# Nanobody variants against a Bacteroidota nucleotidyl transferase domain protein

The target is a polymerase nucleotidyl transferase domain-containing protein from Bacteroidota.

Target sequence: MSKRMKNNNQIIEIIKNTAQEYLPDAEVLLFGSHARNEASTESDYDILLITKTKLSPKEKLPIRTKIRKSLLLIGIRSDILIQSKSEVDKKKKLPGHIVRKILREAILL

Starting nanobody, numbered sequentially along the chain: QLQLVESGGGLVQAGGSMRLSCAASRNVDDYVVGWHRQAPGKQRELVAKILFGFTGYADSVKGRFTISRDNTKNTVYLQMNSLKVEDTAVYYCAAREVGEPDDYWGQGTQVTVSS

A model of the two together, with the target as the first chain:
């Protein structure tokens, strides 16, 4: 097997499946440089997970860590943001919030 | 129960444009709403989807189709430009609440692209 078998579409599929192993019902979005087709070879994959119900910071931390570690084991560096649908709805209305920036560029996977 | 009604299909020449509408019986801003299509003898495939303002497209339609919504009318649109004969299909609207397994489906609208 070639060590460079994965293309961007394969990487995106792996990210979606890995995230959903830990959050089965989450919608997965790509944002940042990979969504803009501006990524370098060292760019992290910026991922937004949208969940049905709100999770506390204490609940989010181990989930983010597990997803990041699983992806890193297969050579994918990632940065994970977890927001509920209610958090997205509120924050998309707030000037300057990161969710508004994500809305301009994110790709629903 | 959420009800979805598609409209806007019909006959169009290749290279032409058409807009499909999916009217929902209530607000679906926090639902994943998608357009799917099924050509004769083929499996149904996702064409485009929207959640809030986030969108995603099948590779075969990127740059030609645009999904959008008007929350004041509870309606999701599919603008189809540069239509090809290969786009001929029944187009279905589907909606799924984030975190729920089941989709609600419309009855479909026929799009026929003639050469």
């Amino acid at each position: 097997m070639s060590k460079r078998m994965k293309n961007n579409n394969q990487i995106i599929e792996i990210i979606k499946n890995t995230a959903q192993e830990y959050l089965p019902d989450a919608e997965v979005l790509l944002f940042g440089s990979h969504a803009r087709n501006e990524a370098s070879t060292e760019s992290d994959y910026d991922i937004l997970l949208i969940t049905k119900t709100k999770l506390s910071p204490k609940e989010k931390l181990p989930i983010r860590t597990k997803i990041r570690k699983s992806l890193l084991l297969i050579g994918i560096r990632s940065d994970i943001l977890i927001q509920s649908k209610s958090e997205v709805d509120k924050k998309k209305k707030l000037p300057g919030h990161i969710v508004r920036k994500i809305l301009r560029e994110a790709i629903l996977l | 129960q959420l009800q979805l009604v598609e409209s806007g299909g019909g006959l169009v020449q290749a290279g032409g444009s058409m807009r499909l509408s999916c009217a929902a019986s209530r607000n679906v801003d926090d639902y994943v709403v998608g357009w799917h299509r099924q050509a004769p003898g083929k499996q149904r495939e996702l064409v485009a989807k929207i959640l809030f303002g986030f969108t995603g497209y099948a590779d075969s339609v990127k740059g030609r189709f645009t999904i959008s919504r008007d929350n004041t009318k509870n309606t999701v649109y599919l603008q189809m430009n540069s239509l090809k004969v290969e786009d001929t299909a029944v187009y279905y609207c589907a909606a799924r609440e984030v975190g729920e397994p089941d989709d609600y489906w419309g009855q479909g609208t026929q799009v026929t692209v003639s050469s």

The structures here are modeled, so every effect on binding is a prediction rather than a measurement.

Step 1. With D29I/G99I, the nanobody is predicted to bind far worse than the starting design, our initial template. In the template, Asp29 in CDR1 forms a salt bridge with target Lys92, and Gly99 in CDR3 makes a backbone hydrogen bond with target Asp25. The variant has no reliable placement on the target. Isoleucine cannot supply the charge at 29 and may strain the loop at 99, but either edit could be responsible.

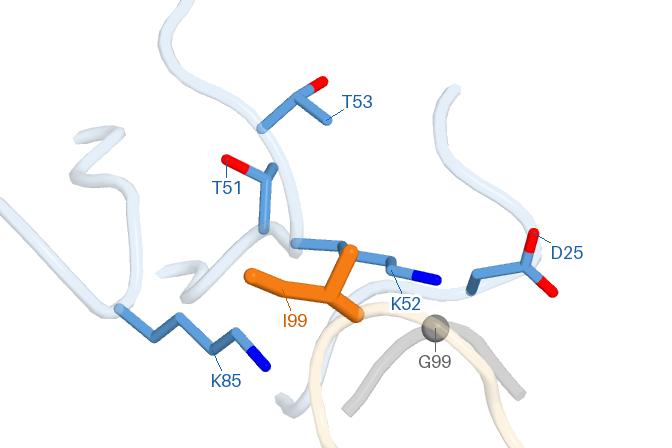
G99I, with the variant laid onto the template's pose, shows the old residue in gray, the new in orange, and target residues including Asp25 and Lys52 in blue. Only one of the repeated predictions is pictured each time, with dashes for its possible hydrogen bonds; the text follows the consensus of the predictions, so the two can differ.

Step 2. Swap in F52Y and the nanobody ends up a weaker binder in the model. Phe52 in CDR2 lies against target Lys85, Val88, Asp89 and Lys92, along one face of a helix. Tyrosine keeps only Lys85 of these and reaches target Ile50, while binder Glu97 loses its salt bridge to Lys85. In this setting, accommodating the hydroxyl seems to draw the ring away from the helix.

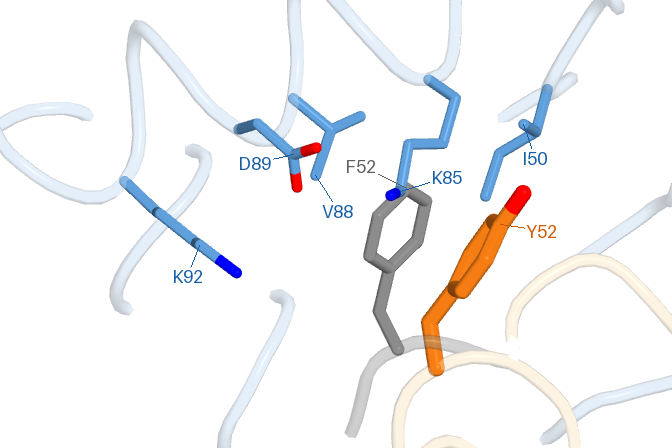
F52Y is shown with target Ile50, Lys85, Val88, Asp89 and Lys92.

Step 3. Following V32D/E100M, the target is expected to be bound far more weakly than by the template. Val32 in CDR1 rests against target Glu27, and Glu100 in CDR3 pairs with target Lys52. The modeled complex is too uncertain to give new contacts. Chemically, though, the edits put a carboxylate beside Glu27 and remove the partner of Lys52, and both could be costly.

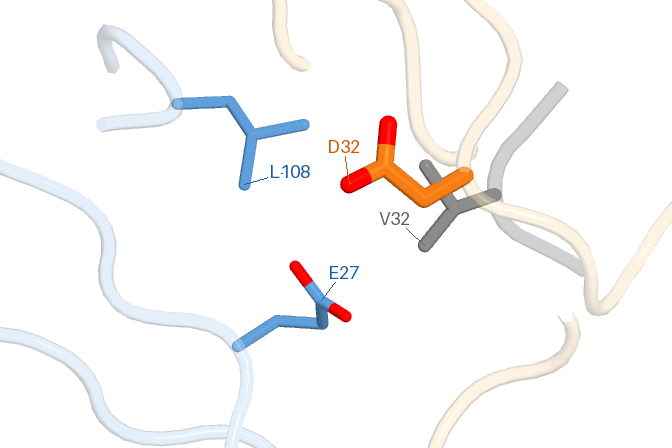
V32D is shown beside target Glu27 and Leu108.

Step 4. For D29E/D103A, the model expects binding to rise. Binder Glu29 does what the aspartate does, bridging to target Lys92 while sitting near the like charge of target Asp89. Position 103 in CDR3 has no persistent contact with the target as either residue. The contacts therefore don't explain the gain, and neither edit can be credited alone. Both go into the template.

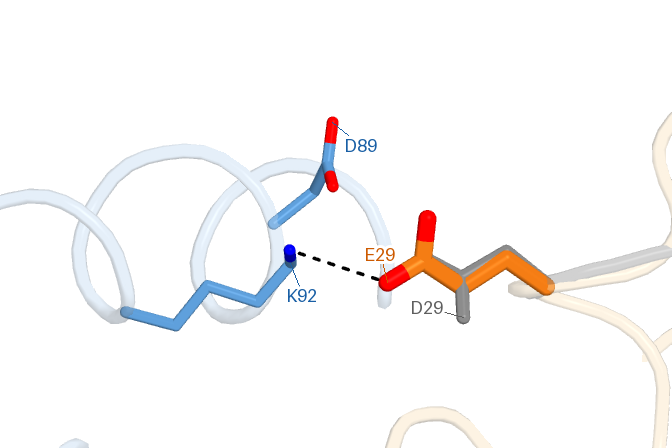
D29E is shown with target Asp89 and Lys92.

Step 5. Predicted binding by the F52W/G53V variant trails that of the new template by a wide margin. Binder Phe52 sits against the target helix, and its neighbor Gly53 just grazes target Leu103. With both enlarged, the model finds no convincing way to seat the nanobody. The indole may be too large, or valine may disallow a CDR2 backbone conformation that glycine permits.

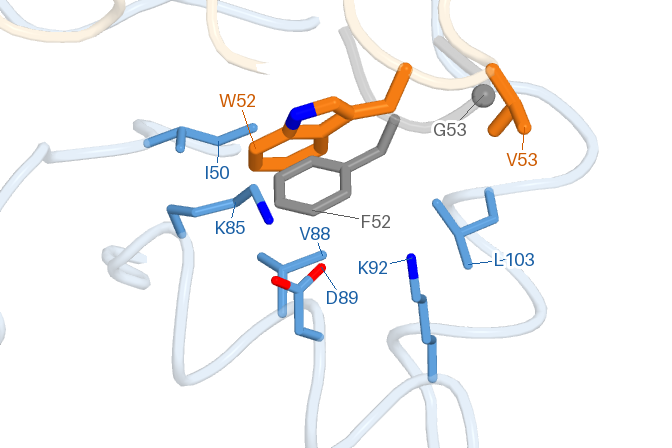
F52W/G53V is shown among target residues including Val88, Lys92 and Leu103.

Step 6. With D30E/V98A, the nanobody is predicted to bind worse. Asp30 in CDR1 leans on target Lys85 and forms a salt bridge with it, whereas the longer glutamate loses that pairing and lands near target Asp89. In CDR3, Val98 touches target Glu27, Thr51 and Lys52, while alanine keeps Glu27 and picks up Lys85, including a hydrogen bond from its backbone. Trading attraction for repulsion at 30 is a plausible cost, though it can't be separated from the CDR3 change.

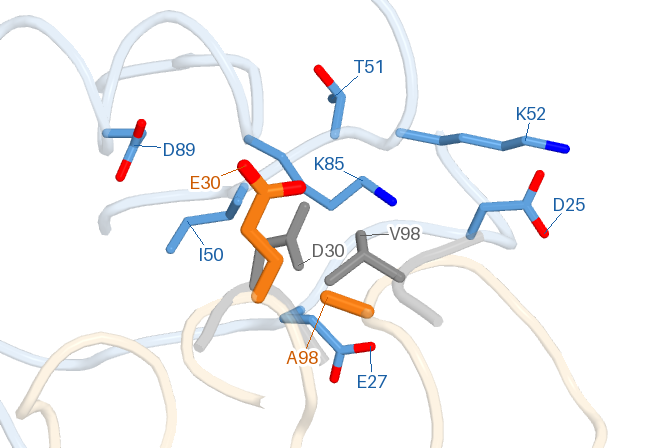
D30E/V98A is shown with target residues including Glu27, Lys52, Lys85 and Asp89.

Step 7. Swap in F52Y, now alongside Glu29 and Ala103, and the modeled nanobody ends up a far weaker binder. As in step 2, the ring gives up target Val88, Asp89 and Lys92 and is left with Ile50 and Lys85. Binder Leu51 also loses touch with target Ile50. The edits carried from step 4 evidently do not help this site accommodate a hydroxyl.

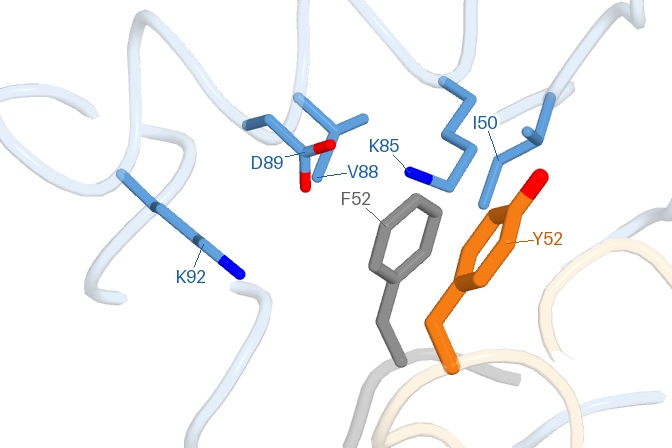
F52Y is shown near target Ile50 and helix residues Lys85, Val88, Asp89 and Lys92.

Step 8. Following L51Y, the target should be bound far worse than by the template, according to the model. Leu51 in CDR2 lies against target Glu27 and Ile50, both on strands, and with tyrosine there is no well-defined complex. Since this is a single edit, the loss belongs to position 51. A long, rigid ring probably cannot fit where the leucine does.

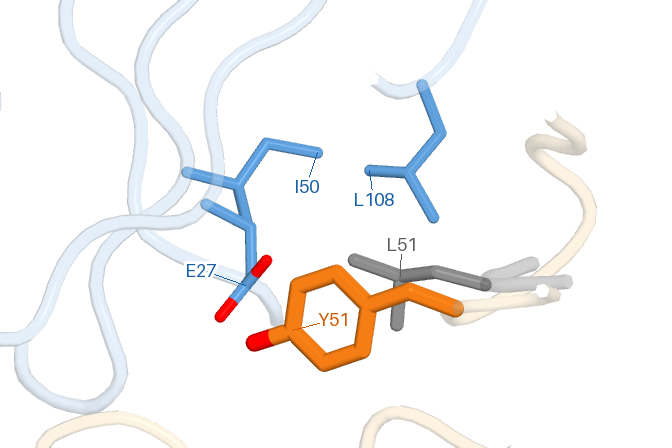
L51Y is shown with target Glu27, Ile50 and Leu108.

Step 9. For R96S/G99N, the model expects binding to fall sharply. Arg96 in CDR3 forms a salt bridge with target Glu27, and binder Gly99 bonds to the backbone of target Asp25. Serine cannot replace that charge, and asparagine may alter how the loop approaches the target. The variant's position is too uncertain to tell which matters more.

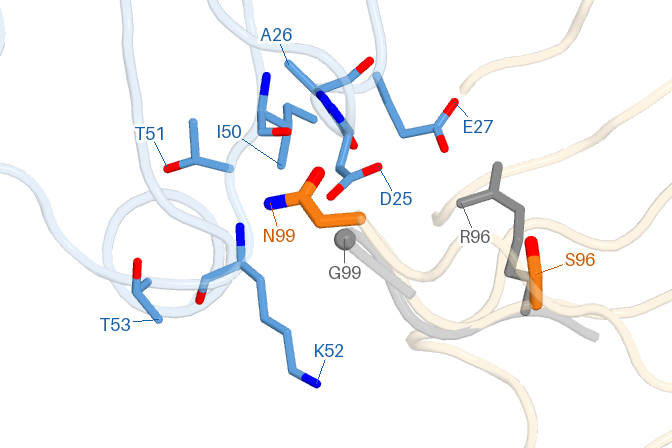
R96S/G99N is shown with target residues including Asp25, Glu27 and Lys52.

Step 10. Computed binding by the F52T/E97Y variant falls well behind that of the template. Binder Thr52 retains only target Lys92 from the helix face that phenylalanine covers. In CDR3, Tyr97 rests on target Lys52 in place of the glutamate's salt bridge to target Lys85, and binder Val98 comes away from target Thr51 and Lys52. The lost aromatic packing is a likely contributor, although the edits are not tested apart.

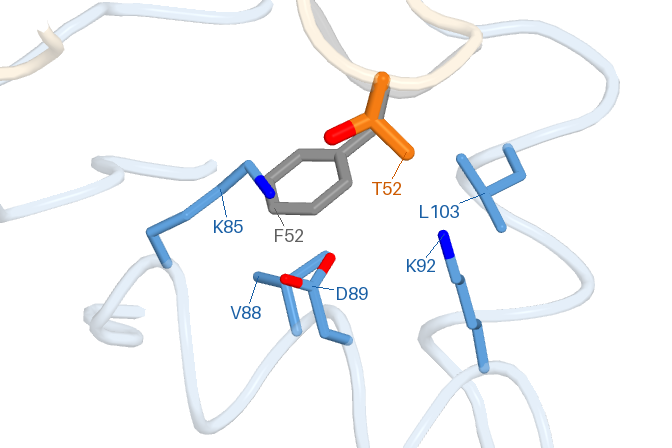
F52T is shown with target Lys85, Val88, Asp89, Lys92 and Leu103.

Step 11. With F52M/F54L, the prediction is much poorer binding. While binder Phe52 covers the helix, Phe54, also in CDR2, occupies a hydrophobic patch formed by target Leu29, Ile50, Ile102, Leu103 and Ala106. Both replacements are nonpolar, yet the model cannot settle on a binding mode. That suggests shape matters here as well as hydrophobicity.

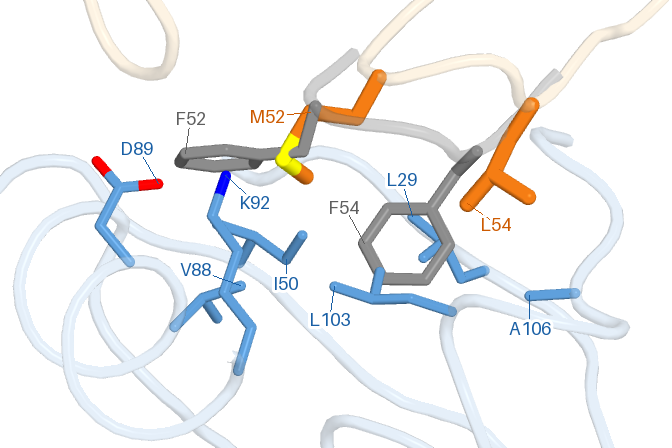
F52M/F54L is shown among target residues including Leu29, Val88, Leu103 and Ala106.

Step 12. Swap in L51F/G56I and the nanobody comes out a far weaker binder in the prediction. In the template's CDR2, Leu51 contacts target Glu27 and Ile50, and Gly56 only brushes target Leu108. No dependable complex emerges for the variant. Trouble with a ring at 51 would agree with step 8, but isoleucine at 56 could also disturb the adjacent backbone hydrogen bond from binder Thr55 to Leu108.

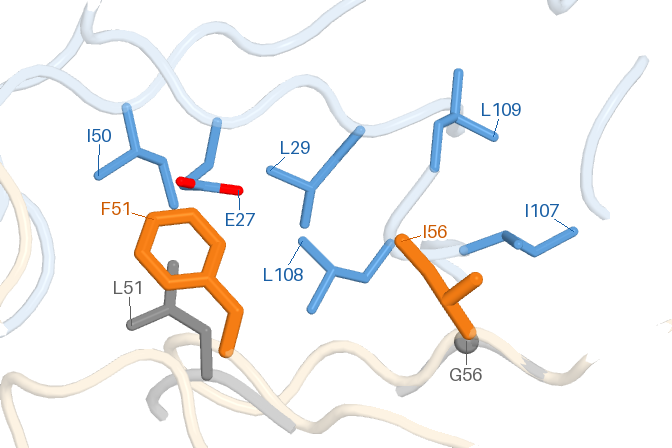
L51F/G56I, with the variant laid onto the template's pose, is shown near target residues including Glu27, Ile50 and Leu108.

Step 13. Following F54A, the target is predicted to be bound better than by the template. Alanine keeps target Leu29 and Ala106 but gives up Ile50, Ile102 and Leu103. Its neighbors adjust: binder Phe52 now reaches Ile50 and Leu103 while holding the helix, and binder Leu51 exchanges Ile50 for target Leu108. My reading is that the rings at 52 and 54 compete for space, so trimming 54 lets 52 sit more fully on the target. Ala54 joins the template.

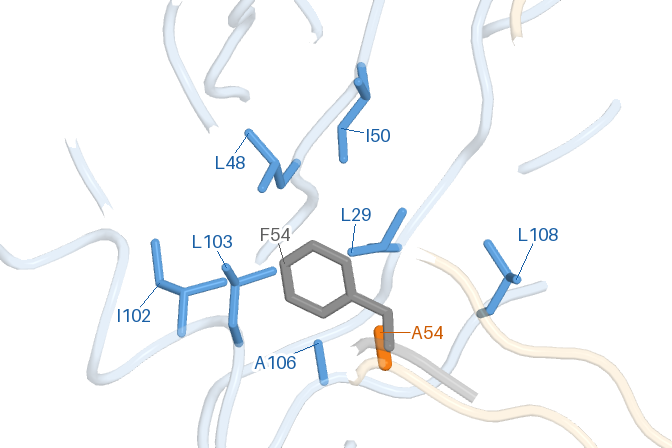
F54A is shown with target residues including Leu29, Ile50, Ile102, Leu103 and Ala106.

Step 14. For F52I/A54L, the model expects binding to drop steeply. The template's Phe52 now spans the target helix, Ile50 and Leu103, with its Ala54 tucked against target Leu29 and Ala106. The variant cannot be placed with any certainty. A branched isoleucine may be a poor substitute for the flat ring, and leucine may bring back crowding at 54.

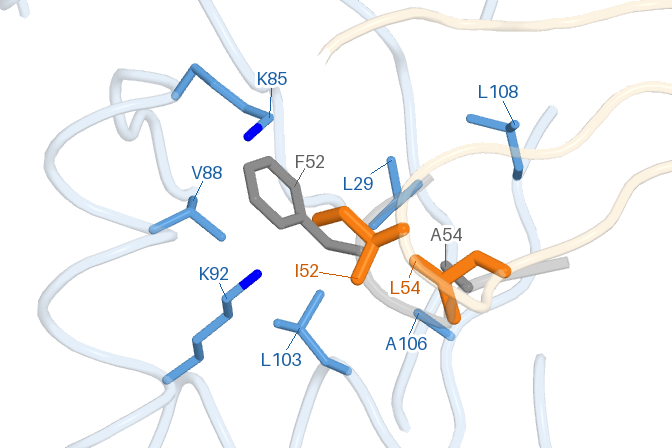
F52I/A54L is shown with target residues including Leu29, Val88, Leu103 and Ala106.

Step 15. Predicted binding by the Y31L/F52Y variant surpasses that of the template. Binder Tyr52 lets go of target Lys85 but keeps Ile50, Val88, Asp89, Lys92 and Leu103, and adds a hydrogen bond to Asp89. Elsewhere, binder Gly99 gains a backbone hydrogen bond to target Glu27, and binder Glu97 loses its bridge to Lys85. The contrast with steps 2 and 7 suggests that Ala54 leaves room for tyrosine to use its hydroxyl. Position 31 in CDR1 makes no lasting target contact before or after, but an indirect contribution remains possible. Both edits are carried forward.

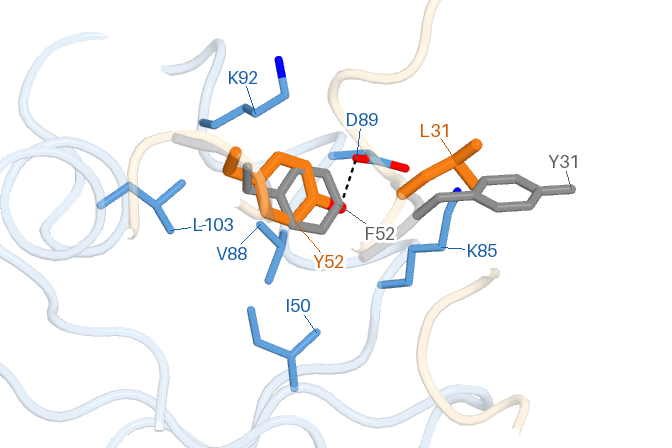
Y31L/F52Y is shown with target residues including Ile50, Val88, Asp89 and Leu103.

Step 16. With K49W/A54Y, the nanobody is expected to bind far worse. Lys49 in CDR2 lies along target Leu108 and hydrogen bonds to the backbone of target Leu109, despite the nearby positive charge of target Lys16. Tryptophan would relieve that repulsion but removes the amine, while tyrosine returns a large ring to the spot beside target Leu29 and Ala106. Crowding is a reasonable guess, though there is no trustworthy complex to check it against.

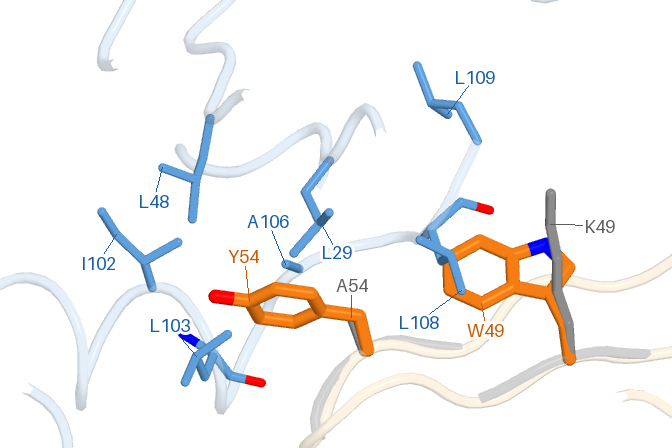
K49W/A54Y, with the variant laid onto the template's pose, is shown near target residues including Leu29, Ala106, Leu108 and Leu109.

Step 17. Swap in D30N/T55S and the modeled nanobody ends up binding about like the template. Binder Asn30 stays against target Lys85 without the salt bridge, and it hydrogen bonds to target Asp89 where aspartate faces a like charge. Binder Glu97 regains its bridge to Lys85, so these changes may balance out. Ser55 in CDR2 preserves threonine's backbone hydrogen bond with target Leu108. Neither edit is kept.

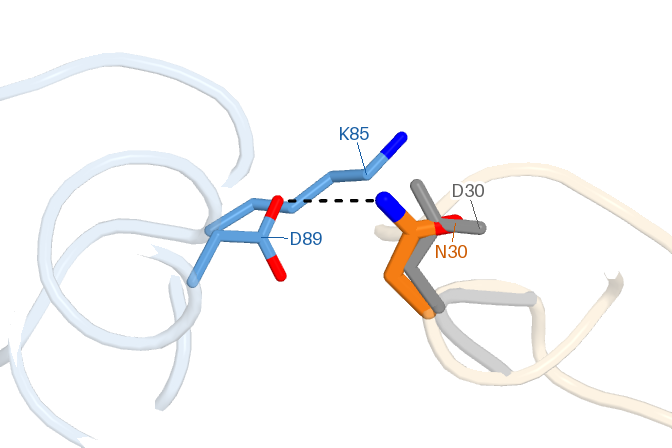
D30N is shown with target Lys85 and Asp89.

Step 18. Following T55M/R96I, the target is predicted to be bound less well than by the template. Binder Met55 still pairs with the backbone of target Leu108, but binder Ile96 loses the arginine's salt bridge to target Glu27 and finds no stable contact in its place. Binder Gly99 also loses its hydrogen bond to Glu27. The contacts point toward position 96, although a cost from methionine cannot be excluded.

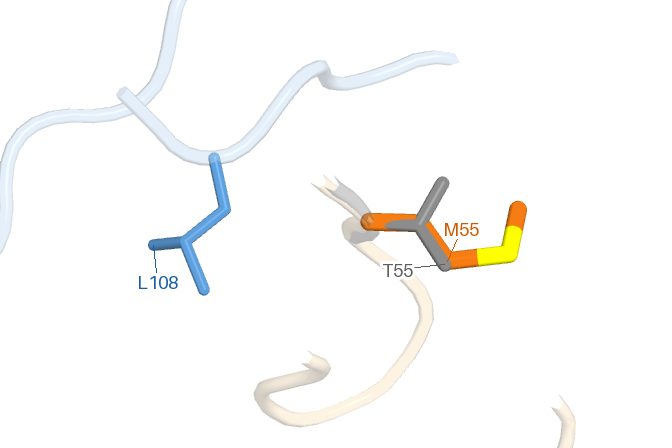
T55M is shown beside target Leu108.

The best design overall is the template from step 15, which carries D29E/Y31L/F52Y/F54A/D103A. It is predicted to bind far better than the start, and its interface is modeled with confidence.

Final sequence: QLQLVESGGGLVQAGGSMRLSCAASRNVEDLVVGWHRQAPGKQRELVAKILYGATGYADSVKGRFTISRDNTKNTVYLQMNSLKVEDTAVYYCAAREVGEPDAYWGQGTQVTVSS

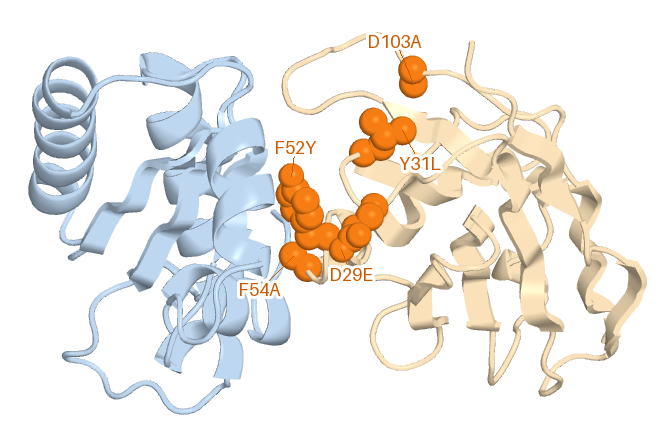
The whole final complex is shown with the target in pale blue, the binder in pale orange, and side chains that differ from the start as orange spheres.

Against this target, the predictions favor a CDR2 with an aromatic ring at 52 and a small side chain at 54. The ring covers target Ile50, Val88, Lys92 and Leu103, and tyrosine adds a hydrogen bond to Asp89, though it is favored only in the variant that also has Ala54 and Leu31. Binder position 51 prefers leucine to a ring. Binder Lys49 and the backbone at 55 hold the target's tail at Leu108 and Leu109, and that backbone bond survives with threonine, serine or methionine.

Around this core, the predictions favor complementary charges: binder Glu29 against target Lys92, Arg96 against target Glu27, and Glu100 against target Lys52. An acid at binder position 30 or 97 can pair with target Lys85, and the best design retains its valines at 32 and 98 and its glycines at 53, 56 and 99. They disfavor a nonaromatic residue or tryptophan at 52, bulk at 54 or in place of those glycines, an acid at 32, and the loss of Arg96. Most of these cautions rest on paired edits, so they are less certain than the single-edit results at 51 and 54.